Interviewer: The target is a ParE-like toxin domain protein from a bacterial type II toxin-antitoxin system: MVYELKALPKFLRQFGKFSPADQNRVREELRKIAADPSAGHVKKGPLAGIRVHKWKLKHQLYLIAYETDKKAKTIFIYALSTHEGFYKALQRYV

The starting nanobody, numbered sequentially along its chain, is: DVQLQESGGGLVQAGGSLRLSCAASGSLSSMLLVGWWRQAPGKEREFVARISPGGLTLLADSVKGRFTISIDSAENTLALQMNRLKPEDTAVYYCFALDGGEYWGQGTQVTVSS

In silico complex, binder last:
């Protein structure tokens, strides 16, 4: 089963701030998401279905928030950020 | 800071319908999540429904098939259509948004009488 990735505006804005070399690394992480979108499934709560991919770049922890629509065979890529307030807010609901 | 204001609450008989609205000072379509929680007297606040930027929705089991959540991007409002209301749906309903931080409305009272 092959999923199409659809990057949404918030992700695209943050992605655009990266250097070309770092953008290549982000693309590698997106390929990992595409290869196994179901890892770390949340069963309940308002974040059910929304997942976070964690990775490091130059000793900085980054997050990619995404959601899979199995019916449409699409992975929505919502956000790319460091783990500050955004990560803390997500932790309350995981 | 995003400010949220609910409207549309009121008194309705069991089996009836209500439509709640939430107006926002910031773009709802740019939030990670927007949704509704409710709190009945003497109980903890509970999840009702949410919608994510991809348009994907999640509803609590207790309201599936009866409630529908939607965003009107042109009006920048979040809506909750509540059909086949039950006395158990009586609560204060809160609009909720998540994006880096949590934002809550002041709440609107829904009362369902038998």
């Amino acid at each position: 089963m092959v999923y199409e990735l659809k990057a949404l505006p918030k992700f695209l804005r943050q992605f655009g701030k990266f250097s070309p070399a770092d953008q290549n690394r982000v693309r590698e992480e997106l390929r990992k998401i595409a290869a196994d979108p179901s890892a770390g499934h949340v069963k309940k709560g308002p974040l059910a279905g929304i997942r976070v991919h964690k990775w490091k770049l130059k000793h900085q922890l980054y997050l990619i928030a995404y959601e899979t629509d199995k019916k449409a065979k699409t992975i929505f890529i919502y956000a790319l950020s460091t783990h500050e307030g955004f990560y803390k807010a997500l932790q309350r609901y995981v | 800071d995003v400010q949220l204001q609910e409207s549309g609450g009121g008194l309705v008989q069991a089996g009836g319908s209500l439509r709640l609205s939430c107006a926002a000072s910031g773009s709802l379509s740019s939030m990670l999540l927007v949704g509704w929680w409710r709190q009945a007297p003497g109980k903890e606040r509970e999840f009702v429904a949410r919608i994510s930027p991809g348009g994907l929705t999640l509803l609590a089991d207790s309201v599936k098939g009866r409630f529908t959540i939607s965003i009107d991007s042109a009006e920048n409002t979040l809506a909750l259509q509540m059909n086949r209301l039950k006395p158990e749906d009586t609560a204060v309903y809160y609009c909720f948004a998540l994006d880096g931080g949590e934002y809550w409305g002041q709440g609107t009272q829904v009362t369902v009488s038998s």

Designer: All structures and binding effects here are computed predictions, not experimental measurements.

Interviewer: What happens with L32M in the binder's CDR1, plus R50P and S52Y in CDR2?

Designer: The combination is predicted to be severely damaging. Originally, L32 rests against target Y78, F86 and L90, R50 forms a salt bridge with target E67, and S52 hydrogen-bonds to target E67 and Y78. Proline removes the charge and tyrosine may crowd the site, but the variant has no reliable pose and no substitution can be singled out.

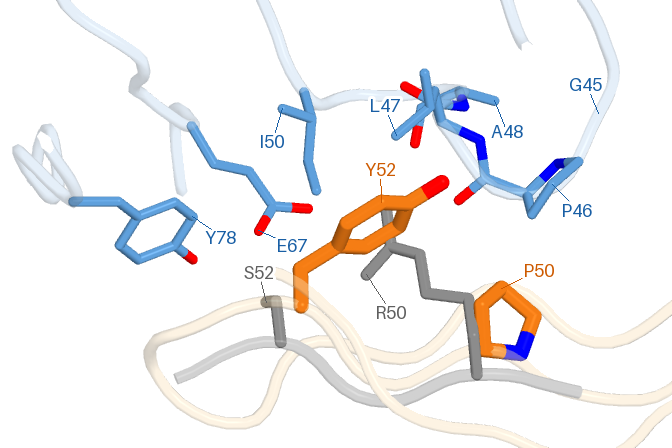
S52Y and R50P, overlaid on the earlier pose near target E67 and Y78, with old side chains gray, new ones orange and target residues blue. Throughout, dashed lines are the polar contacts of just the one model drawn; the text goes by what most predictions agree on, which may be fewer bonds.

Interviewer: And P53D in CDR2?

Designer: It is predicted to be damaging. Aspartate keeps proline's contact with target Y78 and adds target L8, while binder L98 loses target Y93. A charge may suit these largely nonpolar neighbors poorly.

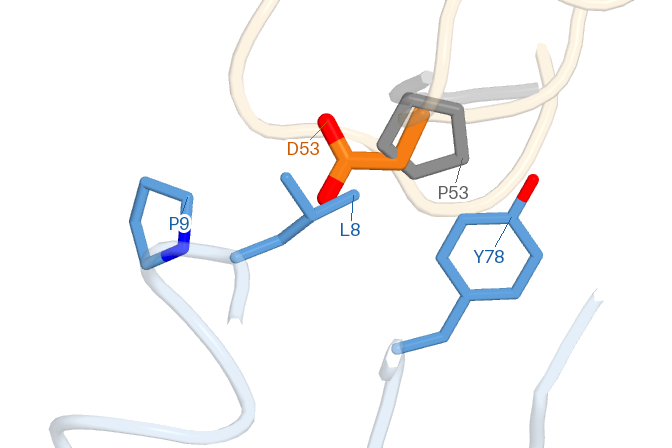
P53D beside target L8, P9 and Y78.

Interviewer: What about G54S and L58T in CDR2, with D99L in CDR3?

Designer: This variant is predicted to be very damaging. It cannot be placed reliably. The changes put at risk G54's backbone hydrogen bond to target Y78, L58's packing against target P46 and A48, and D99's salt bridge to target K10.

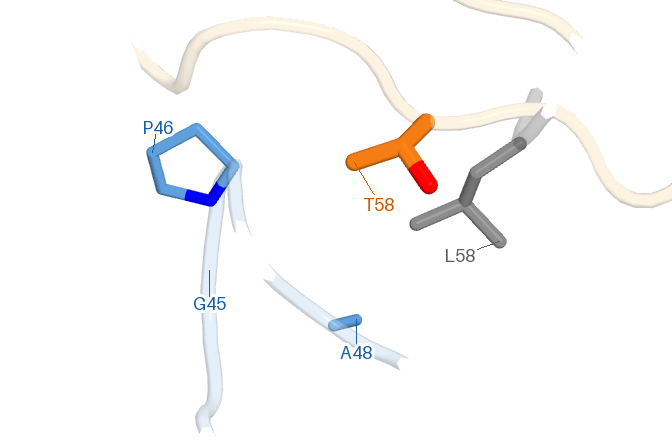
L58T near target G45, P46 and A48.

Interviewer: How does R50T fare with F96Y and D99P in CDR3?

Designer: Together they are predicted to be highly damaging. No dependable pose emerges. F96 originally lies against target Y93, and the other substitutions remove the charges that pair with target E67 and K10, which may contribute.

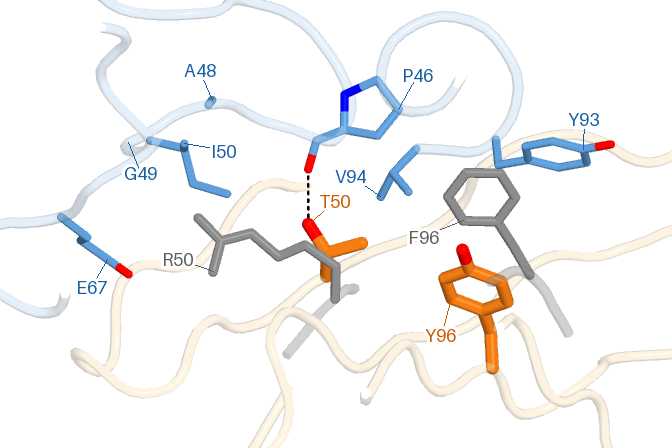
R50T and F96Y with target P46, E67 and Y93.

Interviewer: And L58Q, F96I and L98P, across CDR2 and CDR3?

Designer: That set is predicted to be damaging. I96 and P98 still meet target Y93, but Q58 keeps only target A48, losing P46. Binder R50 also loses its packing against target P46, and S52 its hydrogen bond to target Y78, suggesting a looser CDR2 fit.

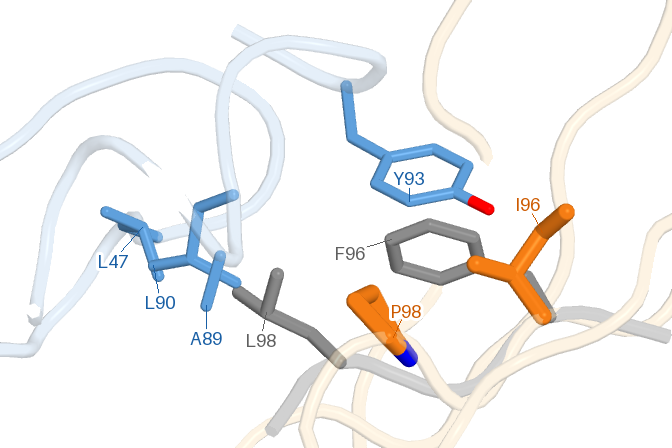
L98P and F96I near target L47, L90 and Y93.

Interviewer: What does L56D do in CDR2?

Designer: It is predicted to be severely damaging. Leucine lies across target E67, D69 and F76. Aspartate yields no trustworthy pose, plausibly because it sacrifices hydrophobic contact and brings a negative charge to acidic neighbors.

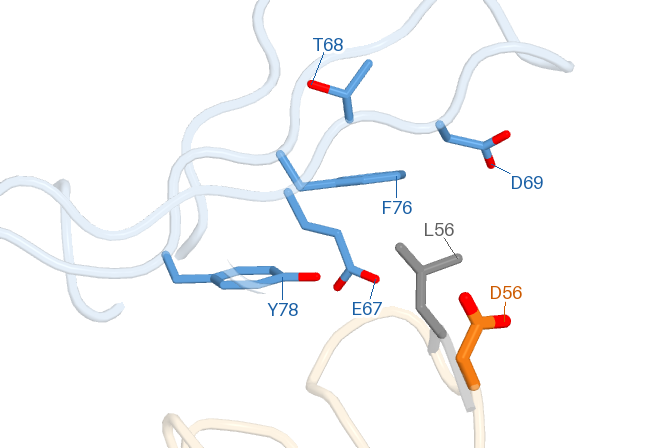
L56D beside target E67, D69 and F76.

Interviewer: And S30T in CDR1?

Designer: This one is predicted to be tolerated, with essentially no change. Serine grazes target K10, and threonine grazes K10 and R13, while binder L32 loses target L90. The position seems peripheral, and the starting design remains the reference.

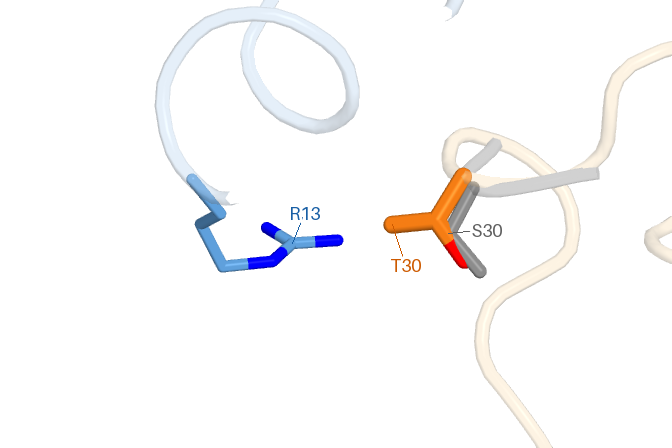
S30T near target R13.

Interviewer: What about R50K?

Designer: Lysine is predicted to be damaging. It keeps the salt bridge to target E67 and the hydrogen bond to target A48's backbone, but loses the one to P46's backbone. Neighboring contacts rearrange too. Charge alone seems insufficient, perhaps because arginine's branched tip can bridge more partners.

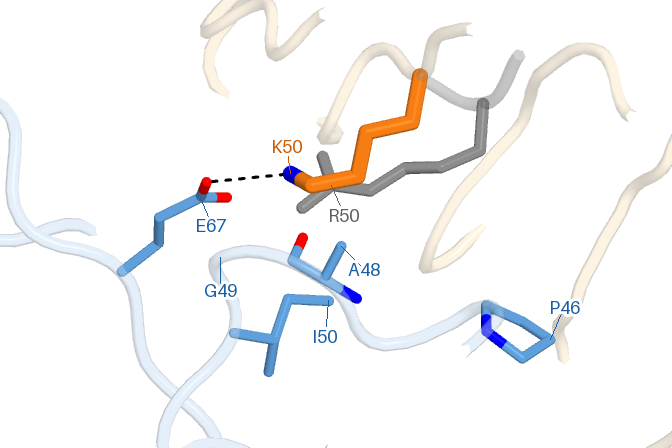
R50K with target P46, A48 and E67.

Interviewer: How about L56Y?

Designer: It is predicted to be damaging. Leucine's contacts with target E67, D69 and F76 give way to an uncertain pose. Taken with aspartate, this suggests a preference for a moderately sized nonpolar side chain.

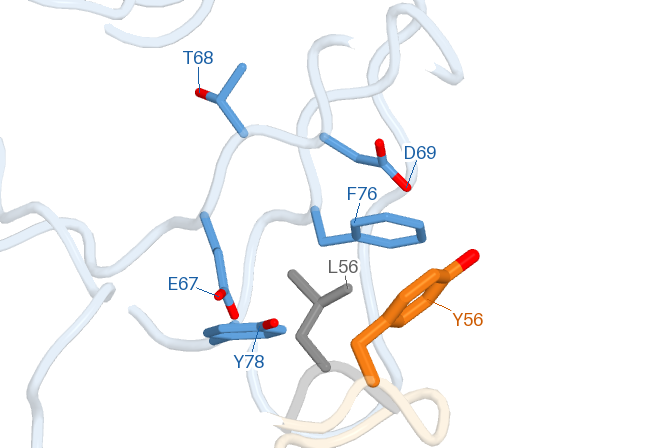
L56Y beside target E67, D69 and F76.

Interviewer: And G54A?

Designer: Alanine is predicted to be tolerated, leaving things about level. Packing against target F76 and Y78 replaces glycine's backbone hydrogen bond to Y78, possibly an even trade. It is not carried forward.

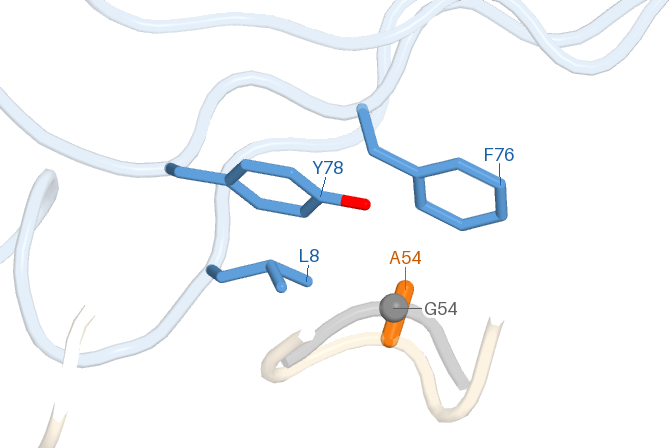
G54A near target L8, F76 and Y78.

Interviewer: What comes of S52L, P53N and L56P, all in CDR2?

Designer: They are predicted to be very damaging as a group. There is no reliable pose to inspect. Leucine cannot make serine's hydrogen bonds to target E67 and Y78, and moving the proline may reshape a loop that covers target F76 and Y78.

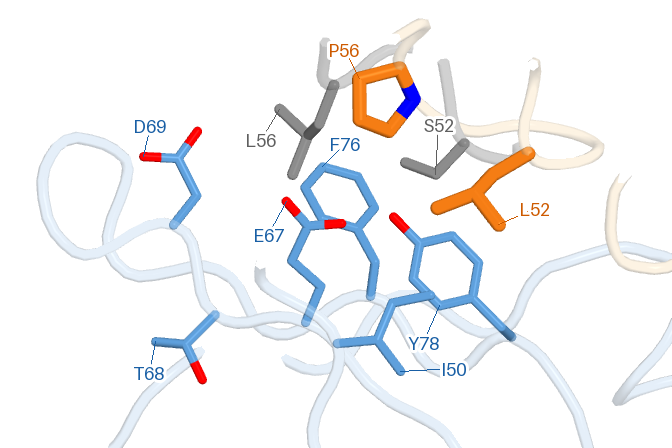
L56P and S52L near target E67, F76 and Y78.

Interviewer: And S52T alone?

Designer: It is predicted to be tolerated, with no clear gain. Threonine preserves the hydrogen bonds to target E67 and Y78 and adds contact with target I50, while binder L58 loses target A48. The reference stays.

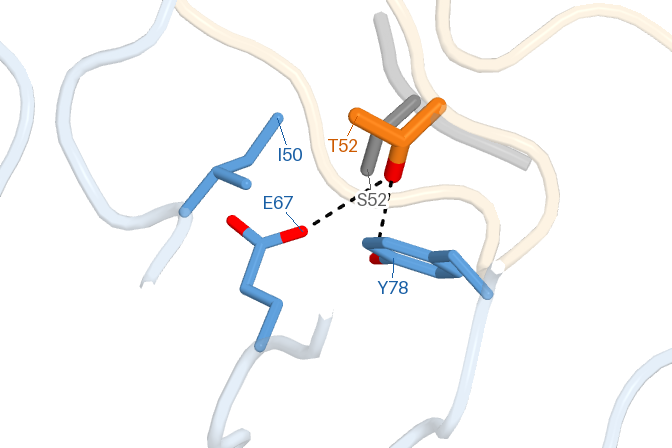
S52T with target I50, E67 and Y78.

Interviewer: What if S52T comes with M31L and L32F in CDR1?

Designer: This variant is predicted to be advantageous and becomes the reference. F32 retains leucine's contacts with target Y78, F86 and L90 and also reaches K10, I50 and A65. Binder L31 only brushes target K10, where methionine had no steady contact, and T52 bonds to target Y78 but no longer E67. The aromatic ring may fill a hydrophobic hollow better, though its contribution is not isolated.

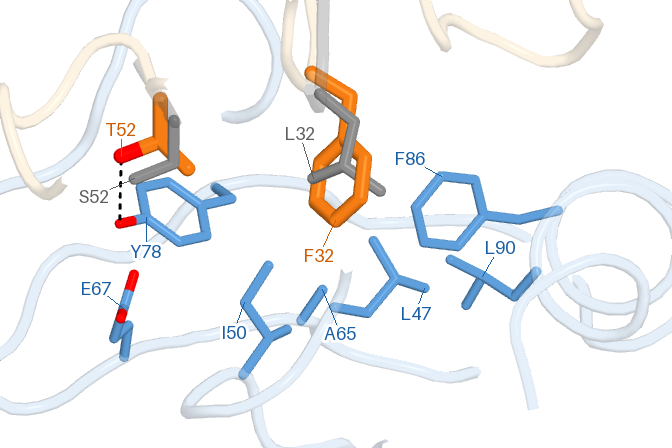
L32F and S52T among target I50, A65, Y78, F86 and L90.

Interviewer: From there, what about T52S with L98N and G101T in CDR3?

Designer: The combination is predicted to be highly damaging. S52 regains the bond to target E67, but N98 loses leucine's light contacts with target L47 and Y93, and T101 has no steady partner where glycine skimmed target A89. Binder D99's salt bridge to target K10 also disappears, so a disturbed CDR3 may contribute.

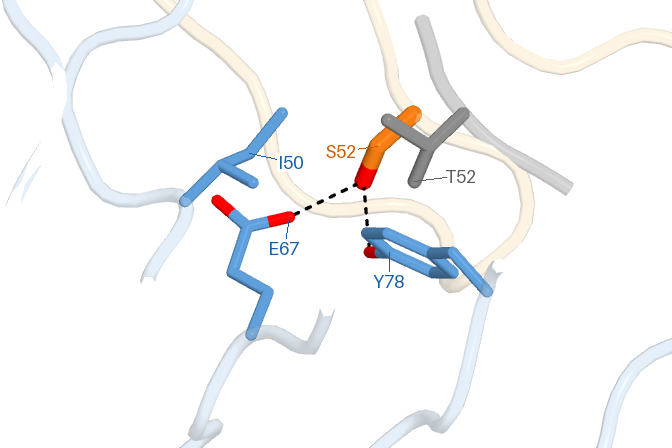
T52S near target I50, E67 and Y78.

Interviewer: And G54Y?

Designer: Tyrosine is predicted to be severely damaging. Glycine only skims target L8, F76 and Y78. The ring contacts target L8, Y78 and R92, but the pose shifts, separating binder F32 from target K10 and A65, and framework F47 from target P46. Since alanine is tolerated in the starting design, size is the likely problem.

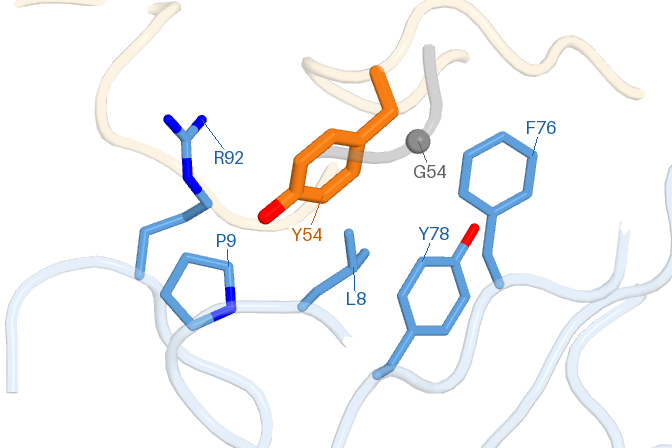
G54Y with target L8, F76, Y78 and R92.

Interviewer: What does L98R do?

Designer: It is predicted to be very damaging. Leucine lightly touches target L47, A89, L90 and Y93. Arginine lies against target Y93 and bonds to its backbone, but in a different binding pose. The nonpolar patch may not accommodate a long, charged side chain.

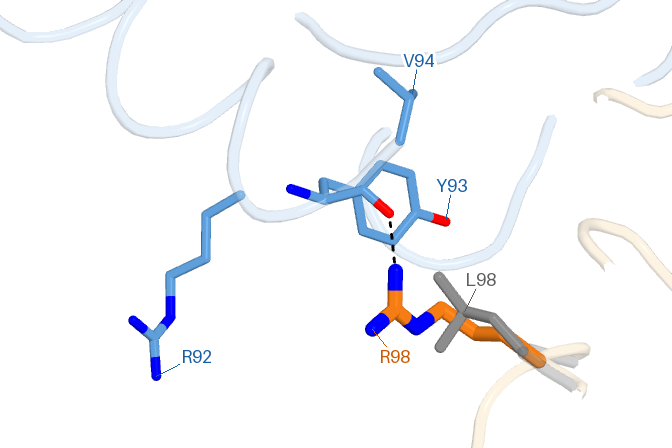
L98R near target R92, Y93 and V94, with the old binder overlaid on the new pose.

Interviewer: And G100D in CDR3?

Designer: Aspartate is predicted to be advantageous, and this variant becomes the reference. Glycine merely grazes target G85 and A89, whereas D100 joins binder D99 in forming a salt bridge to target K10. The added negative charge probably complements that lysine.

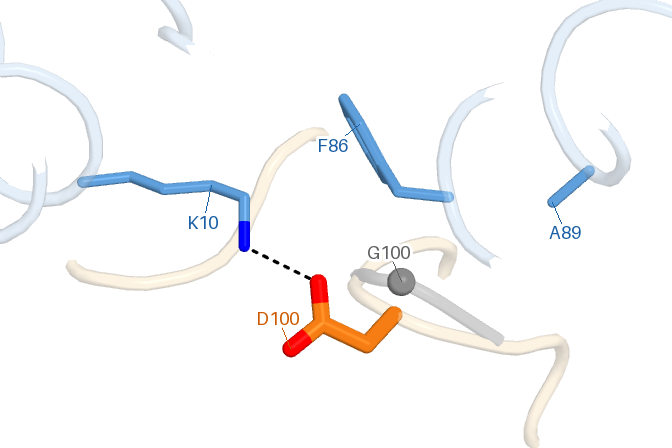
G100D with target K10, F86 and A89.

Interviewer: How about L33R in CDR1?

Designer: That is predicted to be severely damaging. Leucine sits against target L47, and arginine leaves no credible pose, possibly because it forces a charge into a hydrophobic contact.

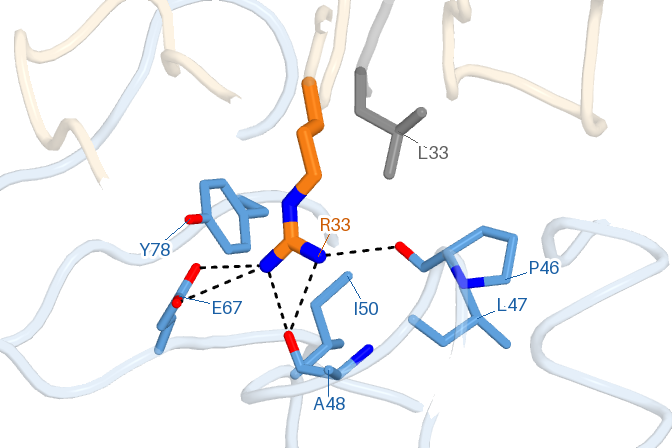
L33R near target P46, L47 and I50.

Interviewer: And T52S alone?

Designer: The reversal is predicted to be damaging. Serine keeps the packing and hydrogen bond with target Y78 and even adds a bond to target E67, so the contacts do not explain it. Threonine is favored in this background, although the two are about equal in the starting design.

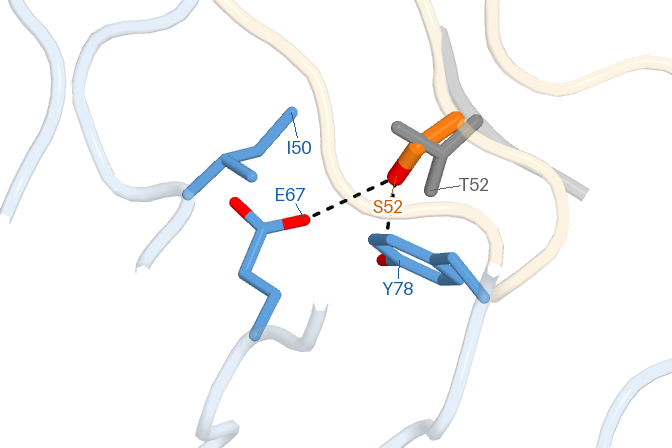
T52S beside target I50, E67 and Y78.

Interviewer: Which design is best overall?

Designer: The one carrying M31L, L32F, S52T and G100D, which is predicted to be far better than the start and has a confidently modelled interface: DVQLQESGGGLVQAGGSLRLSCAASGSLSSLFLVGWWRQAPGKEREFVARITPGGLTLLADSVKGRFTISIDSAENTLALQMNRLKPEDTAVYYCFALDDGEYWGQGTQVTVSS

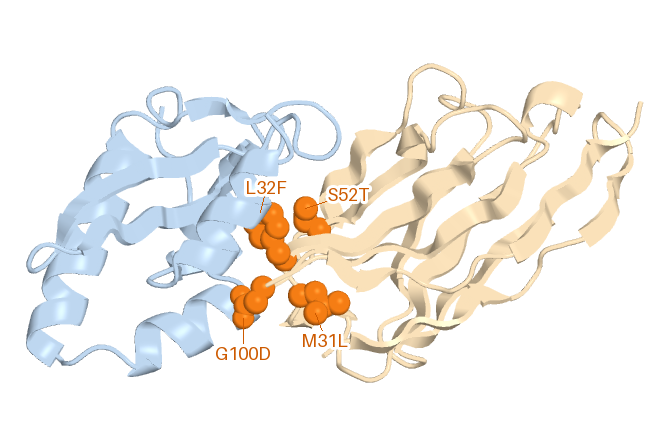
The final complex, with the target pale blue, the binder pale orange and side chains that differ from the start as orange spheres.

Interviewer: What does this target want from a binder?

Designer: The predictions favor a hydrophobic center with specific polar partners around it. In the best design, aromatic F32 sits among target I50, A65, Y78, F86 and L90. Binder L33 and L98 cover target L47, while W37, F47 and L58 surround target P46.

In CDR2, they favor arginine at 50 for target E67 and the backbone of P46 and A48, threonine at 52 and proline at 53 against target Y78, a small residue at 54, and leucine at 56 beside target F76. In CDR3, acidic side chains suit the target's basic residues: D99 and D100 pair with target K10, and E102 with target R92.

They disfavor arginine at binder positions 33 and 98, aspartate at 53 and 56, and tyrosine at 54 and 56. Even the conservative R50K, and T52S in the best design, are predicted to carry a cost.